Interviewer: The target is a phosphopantetheine-binding protein from Cyanophyceae: MSDTNQAKLFEILATVAETDVGKVSSEIDLTALGLSSIDVTEVMFEIEEEFLVEFPDQEDITKRFDGLKTVNDLLTIVNTLIAEKEGG

The starting nanobody, numbered sequentially, is: EVQLVESGGGLVQPGGSLRLSCAASGFIFRYALTAWFRQAPGKEREGVSGIVPNFDATYYADSVKGRFTISSDNAKNTVYLQMNSLRPEDTAVYYCARVDRPTRHRYDPSEYDYWGKGTLVTVSS

In silico complex, binder last:
């Protein structure tokens, strides 16, 4: 992920979590940022608008990516979706 | 057009259970948030619980956690509220509401675009 793309994703996380972007790191659990499952759907929606990608439904997230727990899990999914869009 | 139809209300004794249904018609967005609100006589409408069915993401007001469970049957475009251990203070008209985007103001009725007509729940001896 480019520095610009990661920075945009971290800003989305910080905005939804109502916290400083400096508290966002790839190793942290989404819940440790104060994000409930319903808050994570807002993050996903904003990512789709920013990067023009589409998340799979919950069943496919679990199967394809072994779930979505940490910021790094989210980064991995987003990088995969961007690569699939660009590579076809 | 989007229509929301609640059902399942009624009279029940304290400690009893009811299951409310909210059947939706019309187009359903992937991120649609469906929520239950309730309004007791003389009180403001308050948020109870909500779900984004496509992602099985849910929330509950503190007053109902552990007693109420929200769920969905996506094939029927229906959201359910299972209400257990009912108390007299749960007496209210229960409304189903929907907004076709995520919102941080989930408990704010003004955030929701579509509303059902409500179903009365009375908890009394």

Designer: Every structure and outcome here is computed, and none has been confirmed by experiment.

Interviewer: Take T103→V + R106→Y, in the binder's CDR3. T103 grazes target E42, while R106 meets target I38 and forms a salt bridge with D39. Is predicted binding tighter or looser?

Designer: Tighter, so both replacements are carried forward. V103 still only grazes E42. Y106 stays against I38 and trades the salt bridge for a hydrogen bond to target S36. A ring with a polar tip may suit this mixed surface.

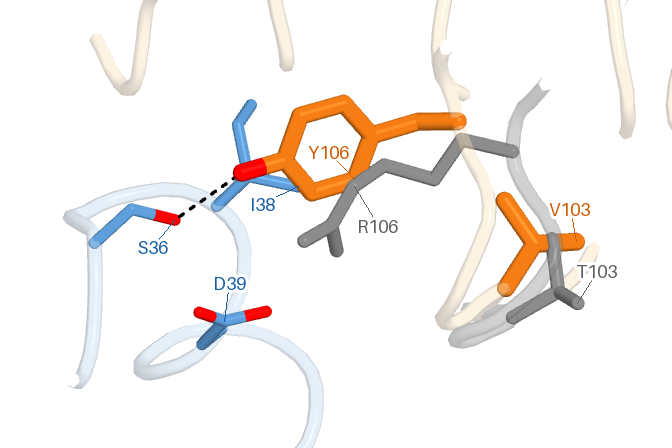
R106→Y + T103→V near target S36, I38 and D39, with old side chains gray, new ones orange and target residues blue. The close-ups each come from a single predicted structure, whose polar contacts are dashed; the discussion ignores those that don't recur across predictions.

Interviewer: In R30→L + Y59→E, CDR1's R30 pairs with target E48 and E54, and CDR2's Y59 rests against target I38. Is predicted binding lost?

Designer: Yes, it declines sharply, and the pose changes. L30 meets target I61 and L68, while E59 hydrogen-bonds to target S37. Leucine cannot pair with the acidic patch, which may help anchor the binder.

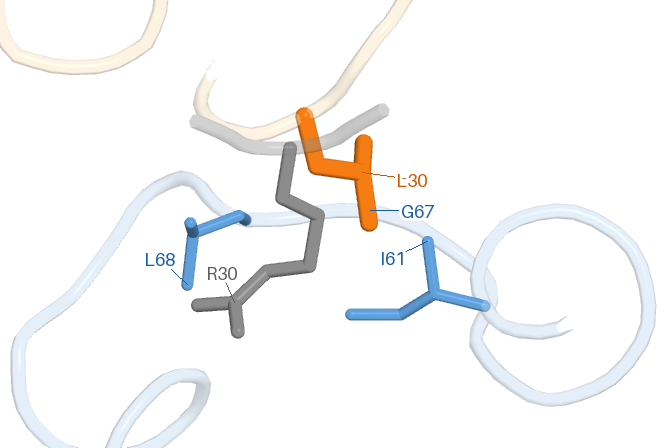
R30→L with target I61, G67 and L68, the old binder overlaid on the new pose.

Interviewer: CDR3's P102 touches target E42 and F45, and R104 pairs with target E18 and E42. True or false: P102→Q + R104→Y is predicted to outperform the best design so far.

Designer: False, it underperforms. Q102 adds a hydrogen bond to target T41's backbone and Y104 one to target E46, but these probably don't repay the lost positive charge.

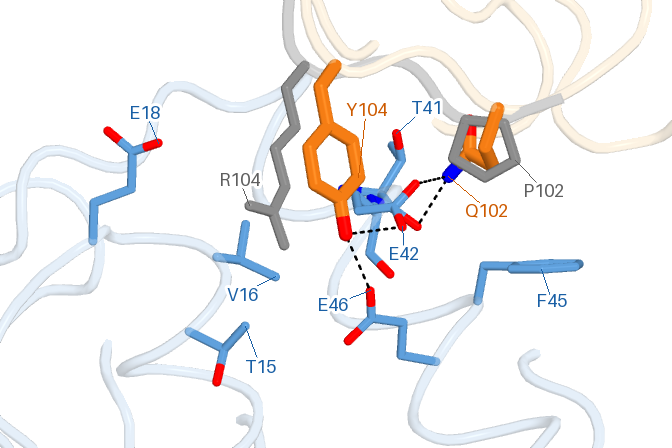
R104→Y + P102→Q with target E18, T41, E42, F45 and E46.

Interviewer: Binder Y31 lies against target T41, M44 and F45 and hydrogen-bonds to E48, while Y59 touches target I38. Is Y31→T + Y59→D a stronger predicted binder?

Designer: No, far weaker, and no reliable pose emerges. Removing both rings probably leaves too little to cover the target's hydrophobic side chains.

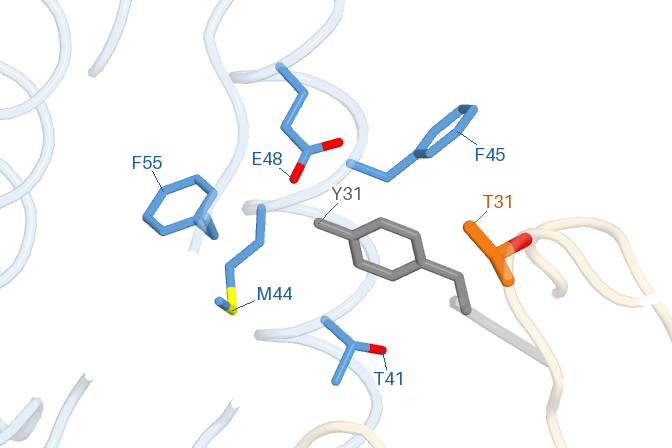
Y31→T overlaid on the earlier pose, with target T41, M44, F45 and E48.

Interviewer: In CDR2, F55 contacts target T41 and M44, and D56 brushes target Q58. How does F55→I + D56→S affect the modelled bound state?

Designer: It is greatly destabilised. I55 keeps those neighbours, but S56 has no steady partner, and binder N54 loses its backbone hydrogen bond to Q58. The loop may sit less well.

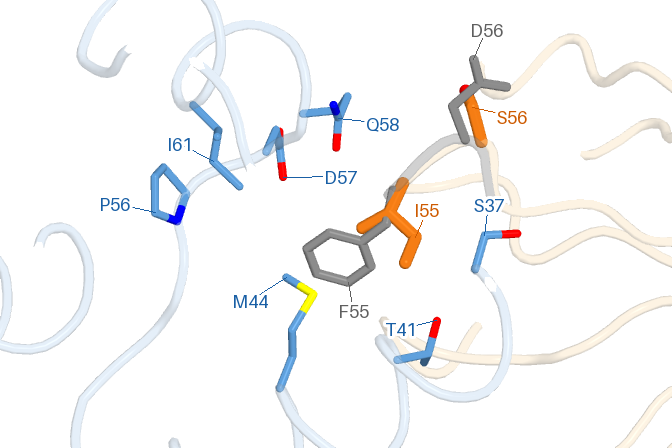
F55→I + D56→S with target T41, M44 and Q58.

Interviewer: That bond from N54 is present in the best design so far, where binder A57 touches target S37 and I38. With N54→R + A57→V, is predicted binding tighter or looser?

Designer: Much looser. R54 pairs with target D57 and V57 reaches target T41, but binder Y31 and V52 lose T41, and binder T58 loses its backbone bond to S37. Extra bulk may displace CDR2.

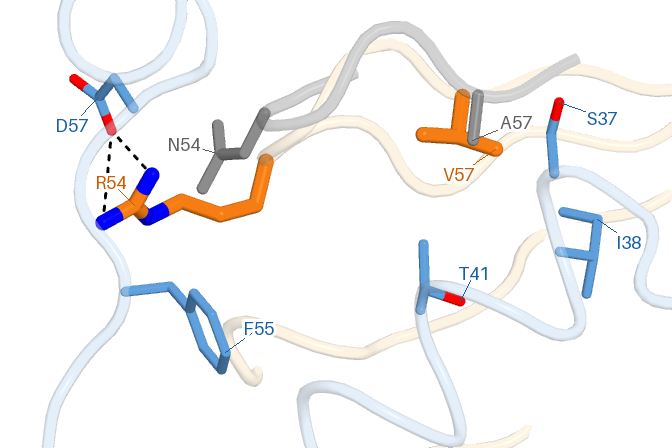
A57→V + N54→R with target S37, I38, T41 and D57.

Interviewer: CDR1's L33 skims target I38, and binder Y106 contacts target S36 and I38. Is predicted binding lost with L33→Q + Y106→F?

Designer: Yes, heavily. Q33 still skims I38. F106 keeps I38 but lacks the hydroxyl that bonds to S36. That loss could matter, as could making position 33 polar.

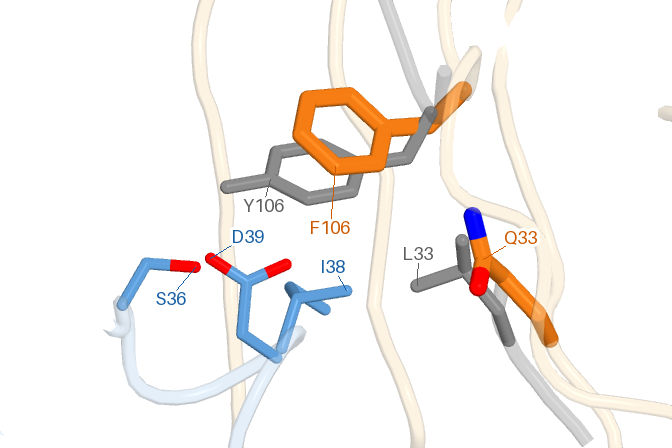
Y106→F + L33→Q with target S36, I38 and D39.

Interviewer: Consider L33→I + R104→K, with L33 at the edge of target I38 and R104 paired with target E18 and E42. True or false: it should outperform the best design so far.

Designer: True, by prediction, and both are kept. I33 remains marginal. K104 pairs with target D39 and hydrogen-bonds to target V16's backbone, while binder R30 gains a salt bridge to target D57. Lysine may fit this acidic corner better, though I33 could contribute.

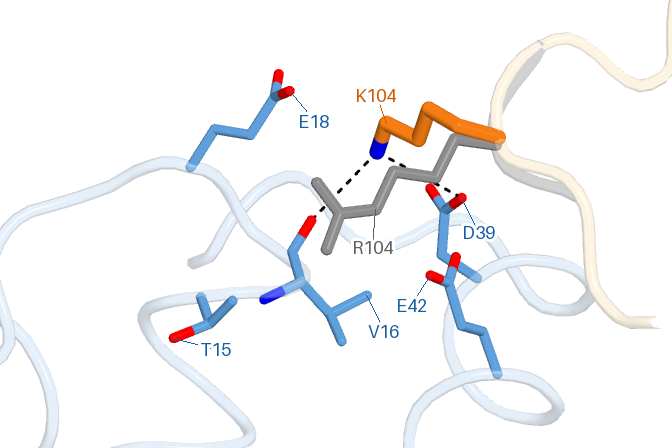
R104→K with target V16, E18, D39 and E42.

Interviewer: CDR1's F29 meets target F45, and I33 hardly reaches target I38. Is F29→W + I33→Y a stronger predicted binder?

Designer: No, much weaker. W29 retains F45 and Y33 presses against I38, but binder Y106 loses its bond to target S36. The larger rings may crowd their neighbours.

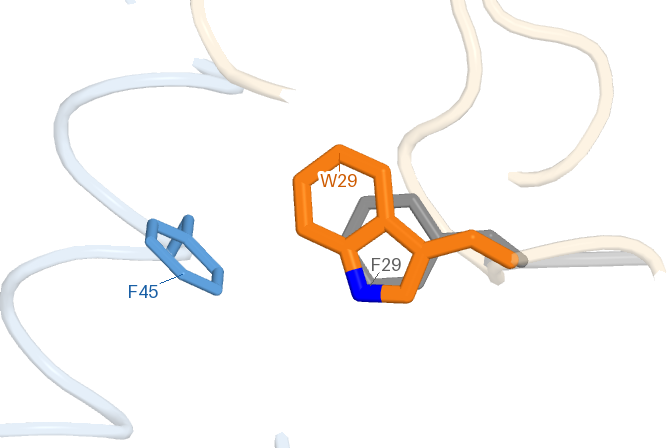
F29→W with target F45.

Interviewer: Binder A57 sits against target S37 and I38, and Y106 against target S36 and I38. What does A57→L + Y106→I do to the modelled bound state?

Designer: It destabilises it badly. L57 keeps only S37, and I106 makes no lasting contact. Both lose I38, suggesting that shape matters here as well as hydrophobicity.

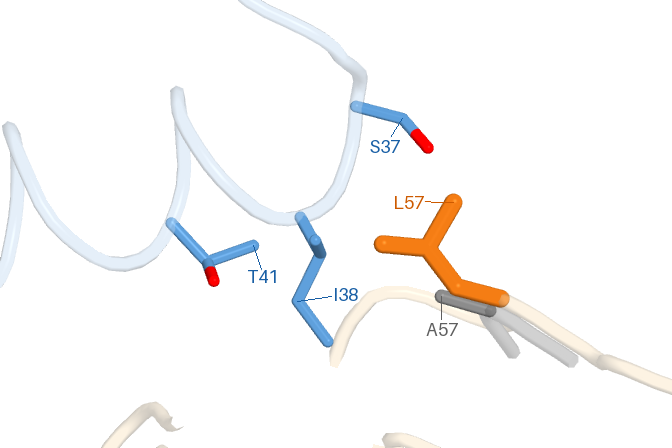
A57→L with target S37, I38 and T41, the old binder overlaid on the new pose.

Interviewer: Binder N54 touches target D57 and bonds backbone to backbone with Q58, while Y59 now only grazes target I38. Is N54→T + Y59→W predicted to bind tighter or looser?

Designer: Tighter, and both are carried forward. T54 preserves those contacts, W59 settles against I38, and the binder's F55 now meets the target's F55. The broader tryptophan ring plausibly covers I38 better, though its effect isn't isolated.

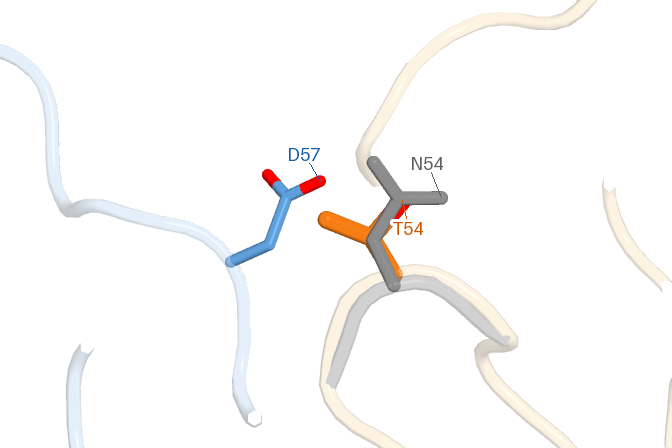
N54→T with target D57.

Interviewer: Binder Y31 spans target T41, M44, F45 and E48, and K104 engages target V16, E18 and D39. Is predicted binding lost with Y31→K + K104→R?

Designer: Yes, it falls steeply. K31 pairs with E48 and touches F45 but gives up T41 and M44. R104 shifts to target E42 and E46. Charge seems a poor substitute for the ring's coverage.

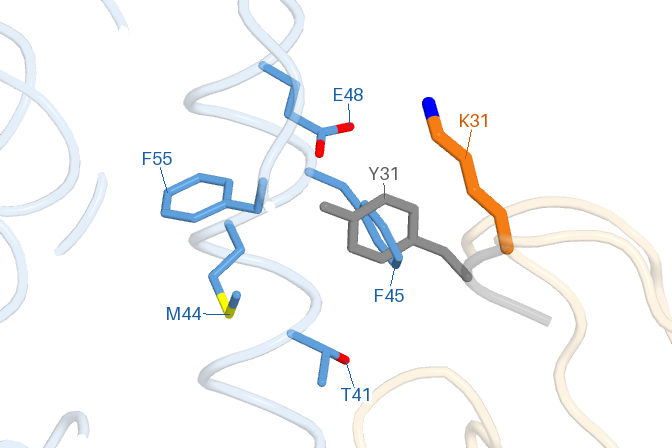
Y31→K with target T41, M44, F45, E48 and F55.

Interviewer: CDR2's V52 touches target T41, and its F55 nestles among target T41, M44, F55 and I61. True or false: V52→H + F55→N is predicted to outperform the best design so far.

Designer: False, it falls far short, with no dependable pose. Polar side chains probably suit this largely hydrophobic patch poorly.

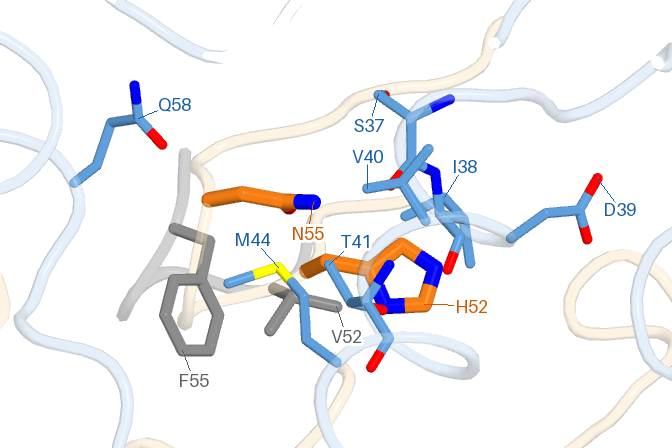
F55→N + V52→H overlaid on the earlier pose, with target I38, T41 and M44.

Interviewer: Binder F29 contacts target F45, and D56 contacts target Q58. Is F29→L + D56→E a stronger predicted binder?

Designer: No, weaker. E56 keeps Q58, but L29 has no steady contact, perhaps lacking the reach. Binder R30 also loses target D57, and binder Y106 its bond to target S36.

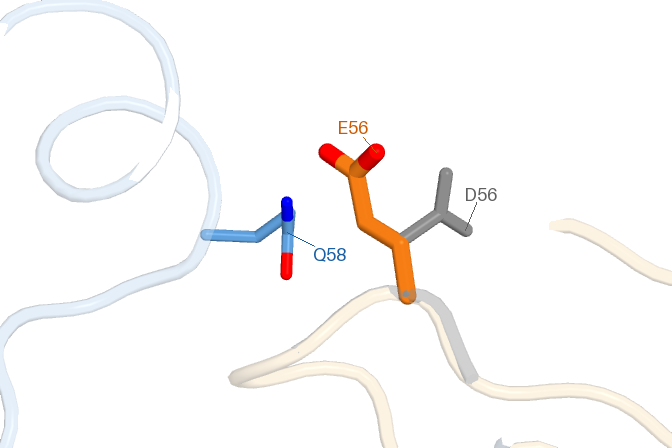
D56→E with target Q58.

Interviewer: Binder R30 pairs with target E48, E54 and D57, and binder F55 fills the patch around target M44. How does R30→L + F55→L affect the modelled bound state?

Designer: It is severely destabilised, and the pose becomes uncertain. Losing charge pairing and an aromatic ring together may remove too much anchoring.

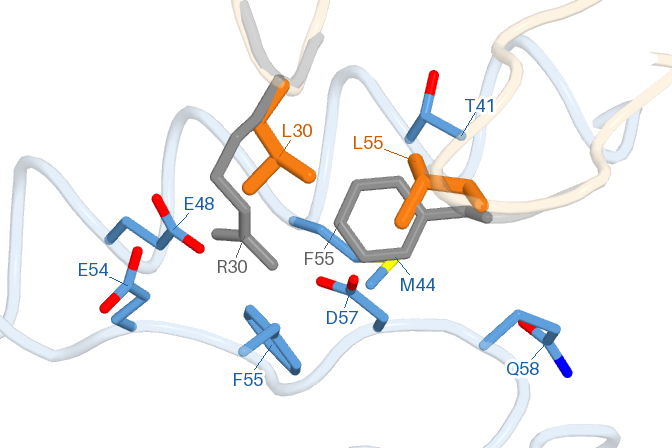
R30→L + F55→L overlaid on the earlier pose, with target M44, E48, E54 and D57.

Interviewer: Take Y31→T + K104→R, with Y31 across the target helix from T41 to E48 and K104 by target V16, E18 and D39. Tighter or looser, by prediction?

Designer: Far looser. T31 holds only target F45. R104 keeps V16 and pairs with E18 instead of D39. Earlier leading designs tolerated R104, so the missing tyrosine is the likelier cause.

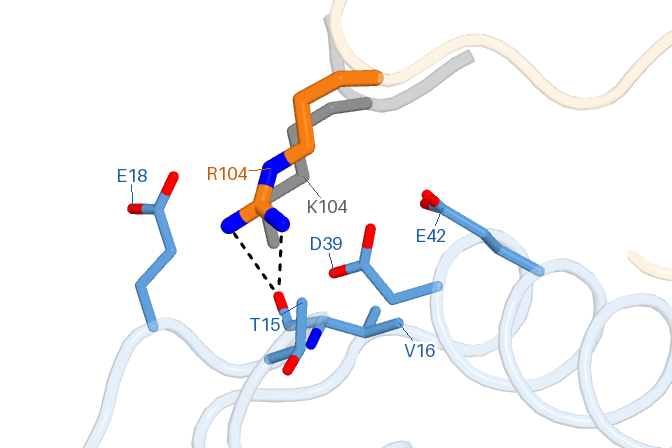
K104→R with target V16, E18, D39 and E42.

Interviewer: Binder Y31 covers that helix and hydrogen-bonds to target E48, while Y106 holds target S36 and I38. Is predicted binding lost with Y31→W + Y106→Q?

Designer: Yes, by a wide margin. W31 keeps tyrosine's contacts, but Q106 loses S36 and scarcely reaches I38. Binder F29 loses target F45, and R30 its salt bridges to target E54 and D57, so tryptophan may also disturb CDR1.

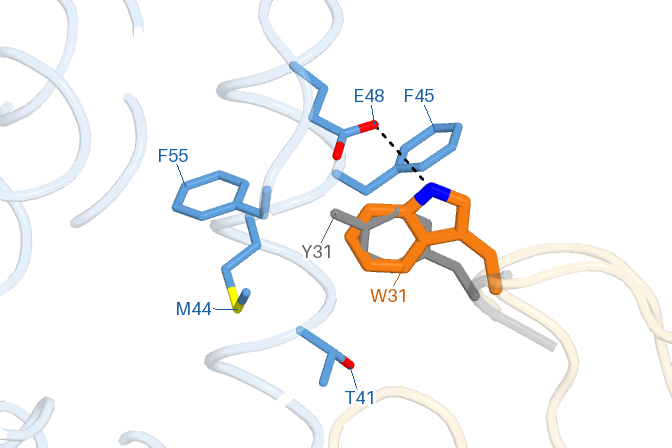
Y31→W with target T41, M44, F45 and E48.

Interviewer: Binder T54 contacts target D57 and Q58, and W59 covers target I38. True or false: T54→R + W59→Y is predicted to outperform the best design so far.

Designer: False, it does far worse. R54 keeps its partners and adds a salt bridge to D57, and Y59 still meets I38. The binder's F55 loses the target's F55, but the contacts don't fully explain the drop.

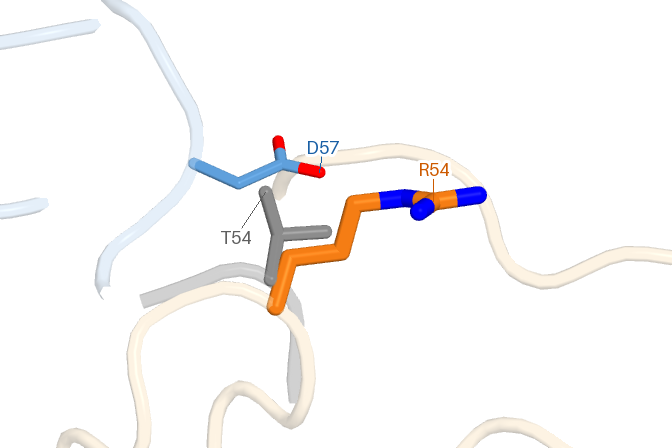
T54→R with target D57.

Interviewer: Which design comes out best overall?

Designer: The one carrying L33→I + N54→T + Y59→W + T103→V + R104→K + R106→Y. It is predicted to bind far better than the start, with a confidently modelled interface: EVQLVESGGGLVQPGGSLRLSCAASGFIFRYAITAWFRQAPGKEREGVSGIVPTFDATWYADSVKGRFTISSDNAKNTVYLQMNSLRPEDTAVYYCARVDRPVKHYYDPSEYDYWGKGTLVTVSS

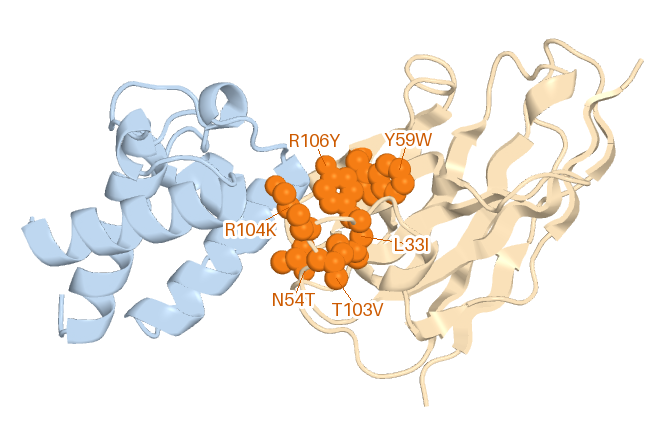
The final complex, with the target pale blue, the binder pale orange and side chains that differ from the start as orange spheres.

Interviewer: What does this target want from a binder?

Designer: The predictions favor aromatic cover for its hydrophobic patches: binder F29, Y31 and F55 over target T41, M44 and F45, and binder W59 and Y106 around target I38, with Y106's hydroxyl reaching S36. They favor positive charges at the acidic edges, with binder R30 facing target E48, E54 and D57, and binder K104 facing target D39. Compact residues at binder 52, 54 and 57 appear to keep CDR2 close enough for its backbone hydrogen bonds.

Replacements came in pairs, so single positions remain inferences. Still, the predictions argue against stripping those rings or charges, placing an acid at binder 59, or adding bulk at 54 or 57, even where it brings a new salt bridge.